# Designing a minibinder against a bacterial DUF1080 protein

The target is a bacterial DUF1080 domain-containing protein.

Target sequence: MGRAAGTPVPLAPVDRLELVNVRAAAVRYEGKAAIRLTEDSSKPQTPDMPLLAILAGPEVSDGSIELFVAGRLPEGASAGARGFVGLAFHVQEGGGRYQVLYLRPTNARAEDQLRRNHTTQYQALPGYPWHRLRAEQPSMFESYVDLEAGRWTKLRIELKGNTARLYVNGHPQPALIVNDLKTPDRSGRLALWIGPETVGYFAGLRVEAGK

Starting binder: MRRRFFYDPESDLDEDELRELAERFAAIMRRRGFRVTVVDSYSEGRPALPDPDGEPLMAVYPDPGEFLAIESNRLLTRREIRDALDEALRELRR

Folding the sequences together gives this model.
């Protein structure tokens, strides 16, 4: 009950990843062997395109997923950039539908309380983007947690039935509880996820599929 | 399928500023050849954007307290939309 268990899932070499509109590189970042994801600039960037590195396995229904993520802004980032970085789950074929728990790292230490309140977020794409969730069920799919943009944040995601819980940096209480996962998908692959205008880093993935 | 873009201003803009942003963005896109309608609410009614091969049309929604939504019958890249949005933001901040 105290420590999230799990089996290491190698992220490298990058050719084991199914890349969807991203480029991936194996790097060292802030003391860890990591995968860096960026948008694939060789493709036209449409507003709704998924940005994923999909793992070959394991497929997960319920379970516990742990990893380190870091998100930062590229040079010249626009006003809407936040360093979006997270983990997608129940990913369907080709990344055409997925759910994601993610961070807006630049929001965490903003002096503005509203921005802080959006530091963690859930989406189910394409059908339930952040703006729809906020409009229909305000305050239910985003929350505050302390973290620092560009530094490693440890995520633990616990999936059980229609519920997901996000834990950050080893805190024993969840930063975000999602009690009504928005798609009927109850199984699928995992993916490393970034939002637009993000340089994302991922390390130390561990997975324990539940029973 | 129509392309949609959403900008989350959070606390950066109040309701009046978001409306002004929408008008400045619309002006930029009109100079680029779009017929642009600015609509007060995304959730209440959206104008038709017919025929993707016809006249370039756009609707811009400064939805109060929420977000700026942008829809078009033409395919625009995220970069094209964000460049115009950043220009509009700079004009607003003067």
């Amino acid at each position: 009950m105290g420590r999230a268990a799990g089996t290491p899932v190698p992220l490298a070499p990058v050719d084991r990843l199914e890349l969807v509109n991203v480029r991936a590189a194996a790097v060292r970042y802030e003391g860890k062997a990591a995968i860096r994801l960026t948008e694939d600039s060789s493709k036209p960037q449409t507003p709704d395109m998924p940005l994923l590195a999909i793992l070959a396995g394991p497929e997960v229904s319920d379970g516990s997923i742990e990893l380190f993520v870091a998100g930062r802004l590229p040079e010249g980032a626009s006003a809407g950039a936040r360093g979006f970085v997270g983990l997608a789950f129940h990913v369907q074929e080709g990344g055409g539908r997925y759910q994601v728990l993610y961070l807006r790292p630049t929001n965490a230490r903003a002096e503005d309380q509203l921005r802080r309140n959006h530091t963690t977020q859930y989406q189910a794409l394409p059908g339930y983007p952040w703006h729809r969730l906020r409009a229909e069920q305000p305050s239910m799919f985003e929350s505050y947690v302390d973290l620092e943009a560009g530094r490693w944040t440890k995520l633990r995601i616990e999936l059980k039935g229609n519920t997901a819980r996000l834990y950050v940096n080893g805190h024993p209480q969840p930063a975000l509880i999602v009690n009504d996962l928005k798609t009927p998908d109850r199984s699928g692959r995992l993916a490393l996820w970034i939002g637009p205008e993000t340089v994302g880093y991922f390390a130390g993935l561990r997975v324990e599929a539940g029973k | 399928m129509r392309r949609r873009f959403f900008y989350d201003p959070e606390s950066d803009l109040d309701e009046d500023e978001l409306r002004e942003l929408a008008e400045r963005f619309a002006a930029i896109m009109r100079r680029r050849g779009f017929r642009v309608t600015v609509v007060d609410s995304y959730s209440e009614g959206r104008p038709a954007l017919p025929d993707p091969d016809g006249e370039p049309l756009m609707a811009v929604y400064p939805d109060p307290g929420e977000f700026l939504a942008i829809e078009s019958n033409r395919l625009l890249t995220r970069r094209e939309i964000r460049d115009a949005l950043d220009e509009a933001l700079r004009e607003l901040r003067r």

All structures here are computed, and the effect of each swap is inferred from those predictions rather than measured.

Design 1. The starting binder, our first template, gets two swaps: D to Y at position 8 and E to D at position 10. Its loop residue D8 forms salt bridges with target R104 and R134 and rests on W130, while its E10 pairs with target R82, R104 and R115. The swaps are predicted to weaken affinity. No reliable pose emerges, possibly because tyrosine removes a negative charge from an arginine-rich site.

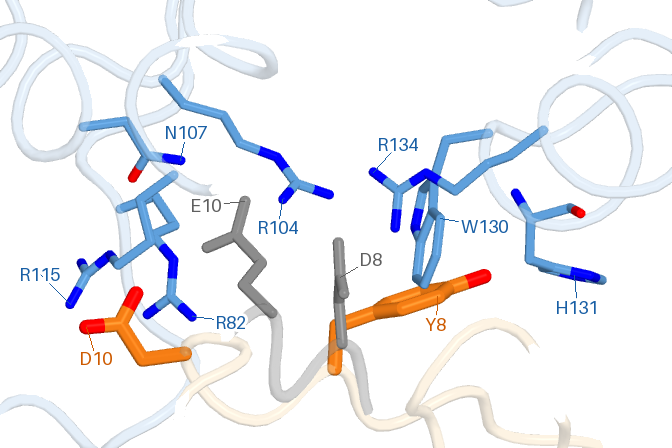
The swaps at positions 8 and 10, laid onto the template's pose near target R82, R104 and R134, with old side chains gray, new ones orange and target residues blue. Dashes in these pictures mark polar contacts in a single prediction; the text goes by what most predictions agree on, which may be fewer bonds.

Design 2. E to D at position 10 returns, now with S to G at position 11, where the serine hydrogen-bonds to target D112. Compared with the template, this pair is predicted to enhance affinity, and it becomes the new template. Binder D10 keeps the salt bridges to target R82 and R104 and the hydrogen bonds to N107 and H118, while G11 only grazes the target. Binder P9 and D10 gain backbone hydrogen bonds with target R115. A shorter acid beside a flexible glycine may let the loop settle closer.

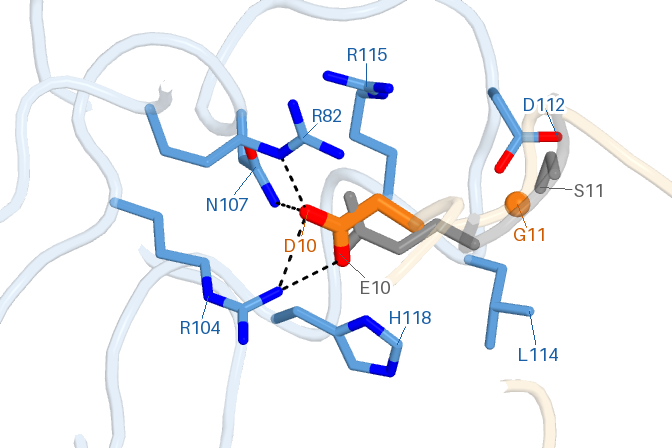
E to D at position 10 and S to G at position 11, with target R82, R104, D112 and R115.

Design 3. The swaps are P to Y at position 9 and R to H at position 78. Binder P9 has that backbone bond to target R115, and R78, on the binder's second helix, pairs with target E39 and contacts Q45 and P196. Once both are introduced, the binder is expected to be much weaker. The model cannot place it confidently. Histidine lacks arginine's reach and dependable charge, though losing proline could also unsettle the loop.

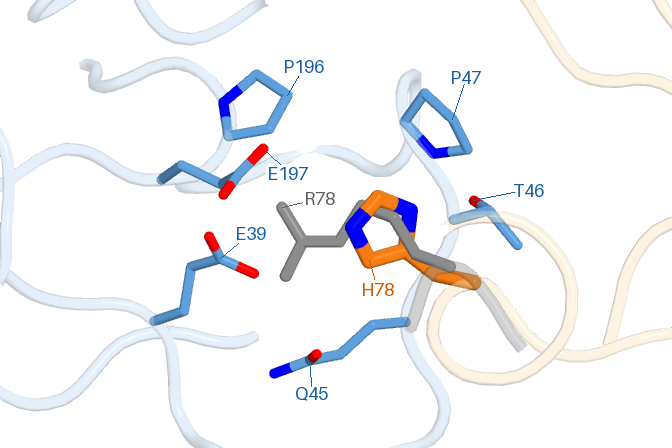
R to H at position 78, near target E39, Q45 and P196.

Design 4. Next come F to Y at position 6, a strand residue lying against target H131, and R to K at position 78, the partner of target E39. For predicted binding, the combination is detrimental. Binder Y6 touches both W130 and H131 of the target. K78 keeps the salt bridge but loses a hydrogen bond to target Q45 and the contact with P196, so charge alone may not replace arginine.

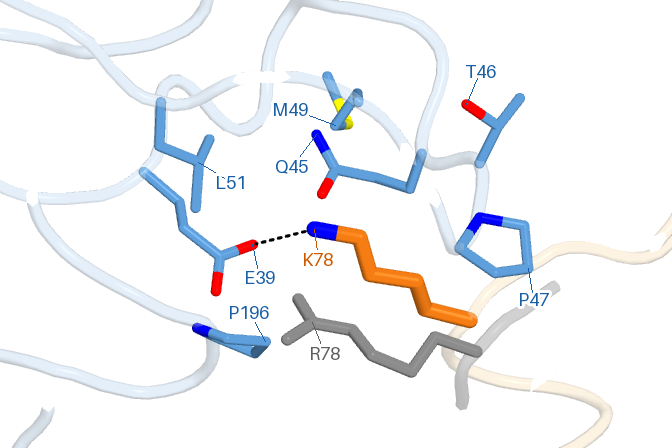
R to K at position 78, with target E39, Q45, P47 and P196.

Design 5. This design swaps Y to Q at position 7 and L to F at position 89. Binder Y7 lies against target G80, and L89 just brushes target A79. Per the model, binding moves sharply downward, and no dependable pose remains. Glycine leaves the target backbone exposed, which may suit a flat ring better than glutamine, but the bulkier F89 could also be responsible.

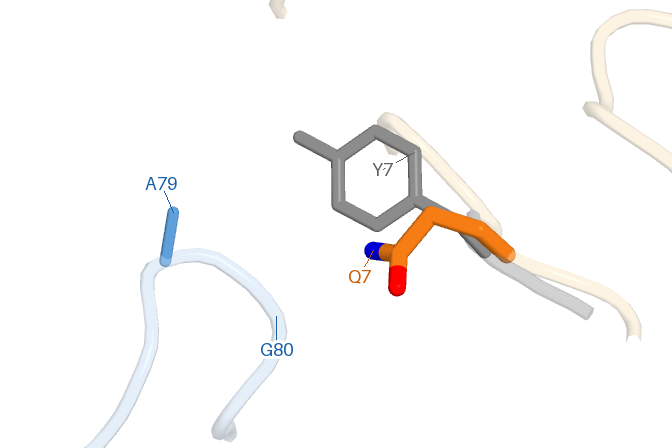
Y to Q at position 7, beside target A79 and G80.

Design 6. Here we have F to Y at position 5 and R to S at position 82. Binder F5 rests on target P47, while the binder's R82 touches target S78 and forms a salt bridge with E197. The swaps greatly improve predicted affinity, and this design takes over as template. Binder Y5 still rests on target P47, and S82 hardly reaches S78. The contacts don't explain the gain, but that salt bridge appears dispensable.

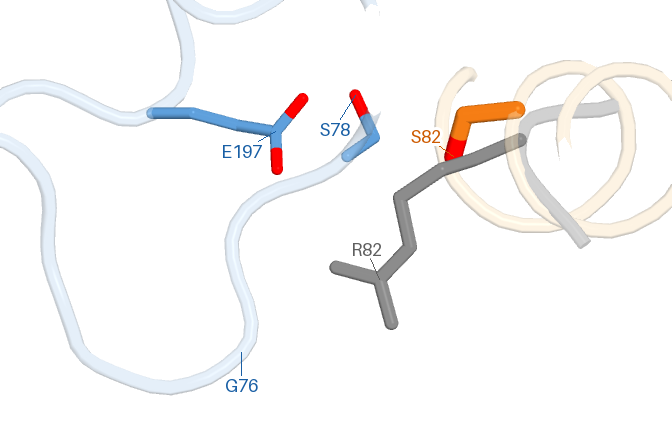
R to S at position 82, near target S78 and E197.

Design 7. Two earlier swaps meet: F to Y at position 6, next to target H131, and D to Y at position 8, the partner of target R104 and R134. Relative to the template, they are predicted to reduce affinity severely. As in design 1, the binder finds no convincing pose, which casts suspicion on the shared tyrosine at position 8.

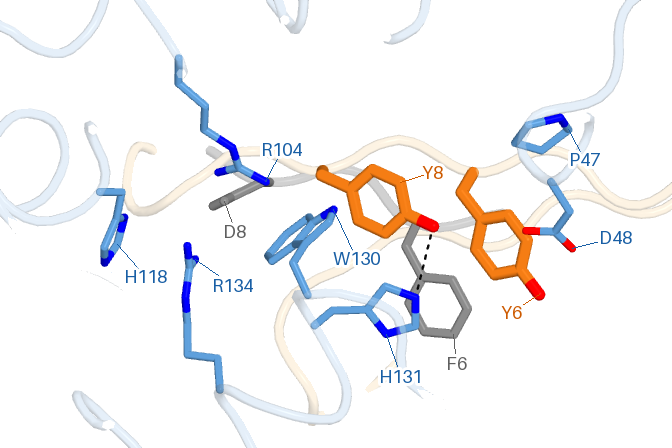
The tyrosine swaps at positions 6 and 8, with target R104, W130, H131 and R134.

Design 8. The swaps are D to W at position 8 and F to E at position 67. Binder D8 sits between the target's arginines, and F67, on the fourth strand, lies against target W130 and H131. With these in place, the modelled binder becomes far weaker and has no trustworthy pose. Both sites look mismatched, with a bulky ring facing positive charges and an acid facing aromatic rings.

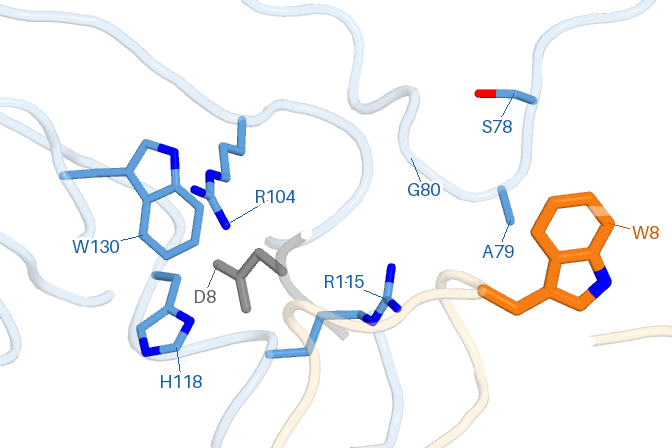
D to W at position 8, laid onto the template's pose near target R104, R115 and W130.

Design 9. Two loop residues change: G to A at position 65 and L to E at position 76. The glycine only skims target R134, and the leucine target P47. For binding, the pair is predicted to be beneficial, and both swaps join the template. Binder A65 now nestles against target A135, E76 lightly touches T46, and binder R3 gains contact with target T46 and P47. Small improvements in fit at the edges may account for the gain.

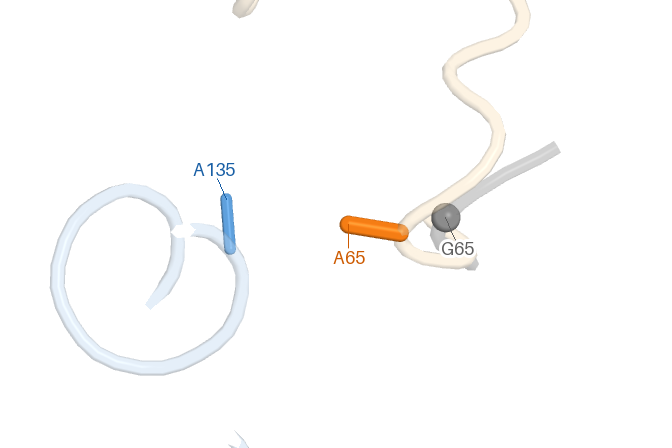
G to A at position 65, beside target A135.

Design 10. This one has R to I at position 3 and F to N at position 67. Binder R3 lies along target T46 and P47, and F67 covers target W130 and H131. Computed binding moves downward. Binder I3 keeps only target P47, and N67 hydrogen-bonds to target R134 but lets go of H131. The binder's A65 also loses target A135. One polar bond probably cannot make up for the lost packing.

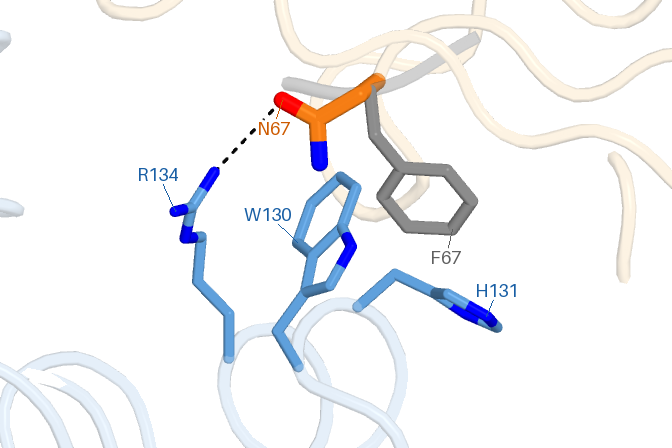
F to N at position 67, with target W130, H131 and R134.

Design 11. The swaps are F to L at position 67, over target W130 and H131, and R to K at position 78, against target E39, Q45, P47 and P196. They weaken predicted affinity considerably. Binder L67 reaches only target W130, while K78 holds E39 and P47 but loses Q45 and P196. Each keeps the general chemistry of its predecessor, so shape seems to matter too.

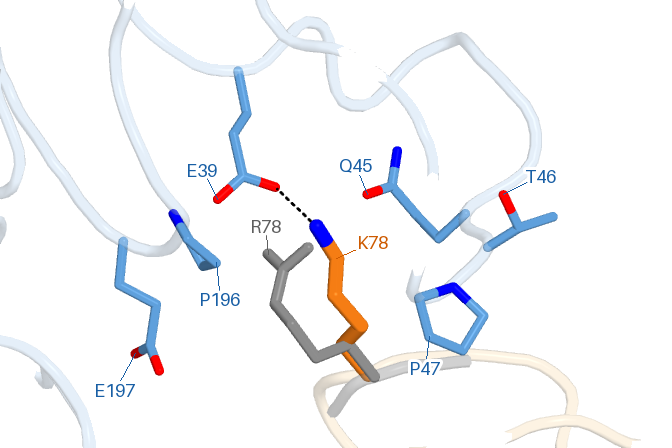
R to K at position 78, near target E39, Q45, P47 and P196.

Design 12. Now F to S at position 67 accompanies S to H at position 82. The phenylalanine spans target W130 and H131, and the serine scarcely meets target S78. Against the template, the pair is expected to reduce affinity greatly. Binder H82 adds hydrogen bonds to target S78 and E197, but S67 loses H131. The missing ring may be costly, though a larger residue at position 82 could also hurt.

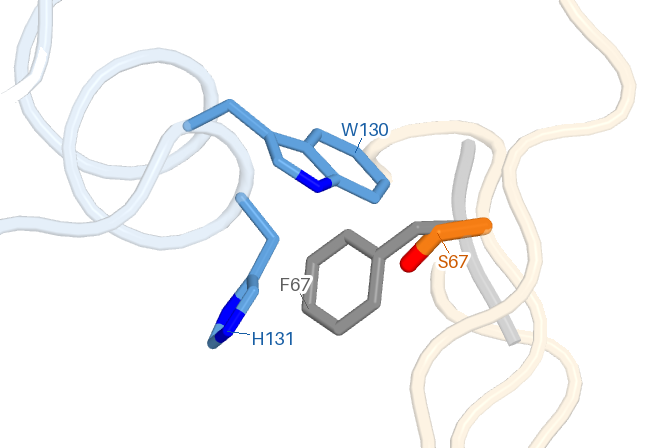
F to S at position 67, with target W130 and H131.

Design 13. F to Y at position 6, beside target H131, is paired with D to R at position 86. Binder D86 touches target S78 and hydrogen-bonds to the backbone of A79. The result is a much weaker binder in the prediction. Binder Y6 keeps its contact, whereas R86 loses the hydrogen bond and merely grazes the target's loop. A short acid plausibly suits that backbone better, although Y6 cannot be cleared.

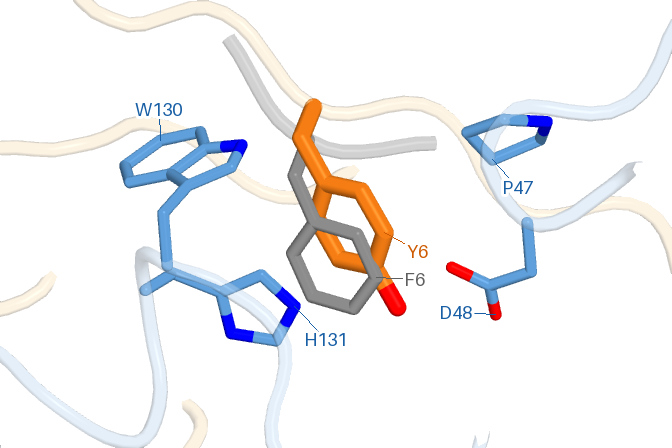
F to Y at position 6, near target P47, W130 and H131.

Design 14. The swaps are E to H at position 76 and L to W at position 89, residues in only faint contact with target T46 and A79, respectively. For modelled binding, they are strongly detrimental. Neither new residue holds a steady contact, and binder Y7 loses its touch on target A79. The contacts say little about why the drop is so large, but tryptophan may crowd the binder's own fold.

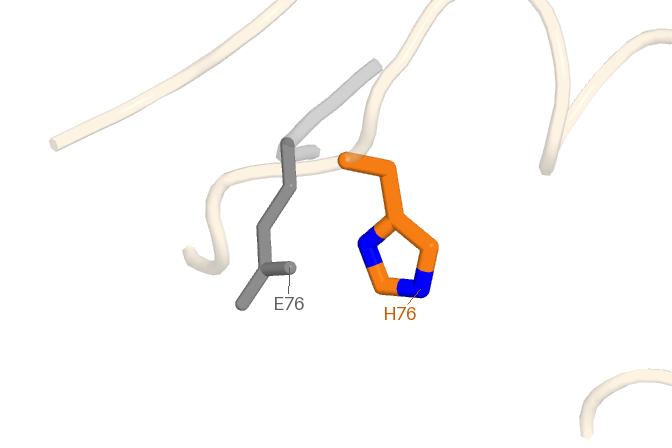
E to H at position 76, with no target residue close enough to draw.

Design 15. We swap D to Y at position 12 and F to Y at position 67. Binder D12 forms a salt bridge with target R115, and F67 rests on target W130 and H131. According to the model, binding moves downward. Binder Y67 keeps both contacts. Y12 hydrogen-bonds to target R115 and lies against it, but the salt bridge is gone, as is binder P9's backbone bond. That suggests R115 prefers an acid, though the hydroxyl at position 67 may contribute.

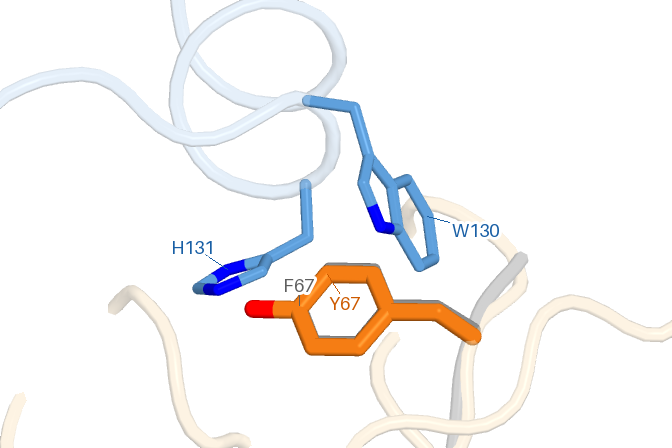
F to Y at position 67, with target W130 and H131.

Design 16. The swaps are D to S at position 8, the partner of target R104 and R134, and E to D at position 66, which brushes target L114 and R134. They are predicted to weaken affinity. Binder S8 hydrogen-bonds to target R134 but loses both salt bridges, while D66 forms its own with R134. Target R104 loses a partner, so the relocated charge seems an incomplete substitute.

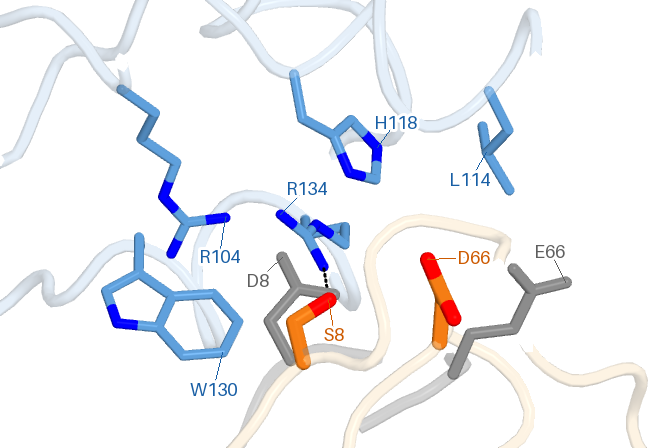
D to S at position 8 and E to D at position 66, with target R104, W130 and R134.

Design 17. This design has D to E at position 8 and E to L at position 66, where the old residues again bridge target R104 and R134 and skim L114 and R134, respectively. Compared with the template, it is predicted to reduce affinity steeply. Binder E8 keeps both salt bridges but comes close to the target's like-charged E142, and L66 only grazes L114. Binder P9 and D10 each lose a backbone bond to target R115, though D10 gains another. The longer acid may be a poor fit, but removing the charge at position 66 could matter too.

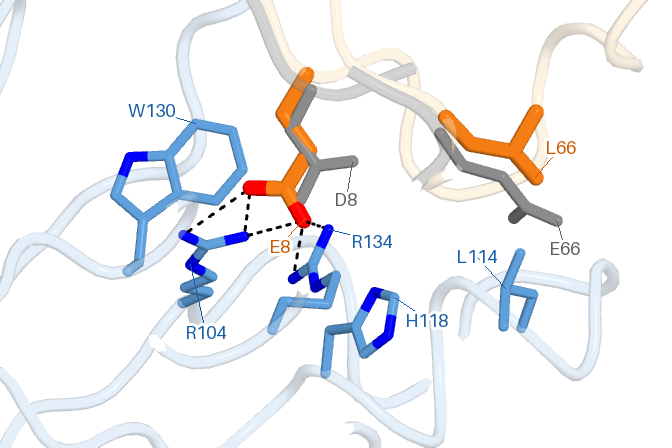
D to E at position 8 and E to L at position 66, with target R104, L114 and R134.

The best design overall is design 9, predicted to bind far better than the start and with a confidently modelled interface. It carries Y5, D10, G11, A65, E76 and S82. These arrived in pairs, so none can claim the credit alone.

Final binder: MRRRYFYDPDGDLDEDELRELAERFAAIMRRRGFRVTVVDSYSEGRPALPDPDGEPLMAVYPDPAEFLAIESNRLETRREISDALDEALRELRR

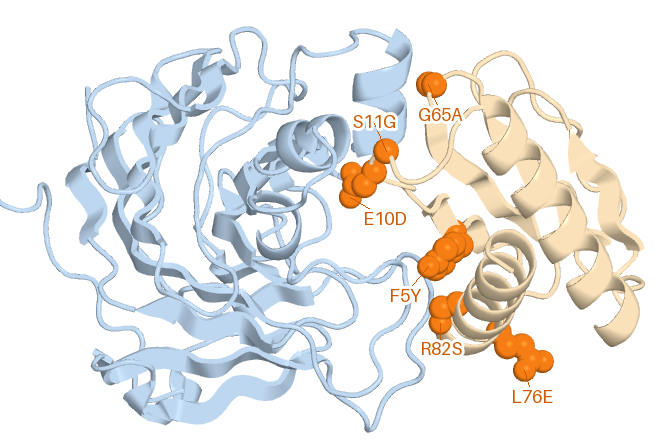
The final complex, with the target pale blue, the binder pale orange and the side chains that differ from the start as orange spheres.

So what does this target want? The predictions favor a compact acidic loop, with binder D8, D10 and D12 meeting target R82, R104, R115 and R134, and P9 and G11 in between. They favor rings on the binder's strands: Y5 on target P47, Y7 on A79 and G80, and F6 and F67 on the H131 and W130 patch. On the second helix, they favor arginine at position 78 for target E39 and Q45, aspartate at 86 for the backbone of target A79, and a small serine at 82, with binder R79 pairing with target E197. At the edges, binder A65 fits against target A135, and R3 against T46 and P47.

The predictions argue against changing the size or charge of binder D8, replacing F67, shortening R78, reversing the charge at 86 or putting a large ring at 89. Each was tried only alongside another swap, so the warnings that recur, at positions 8, 67 and 78, are the firmest.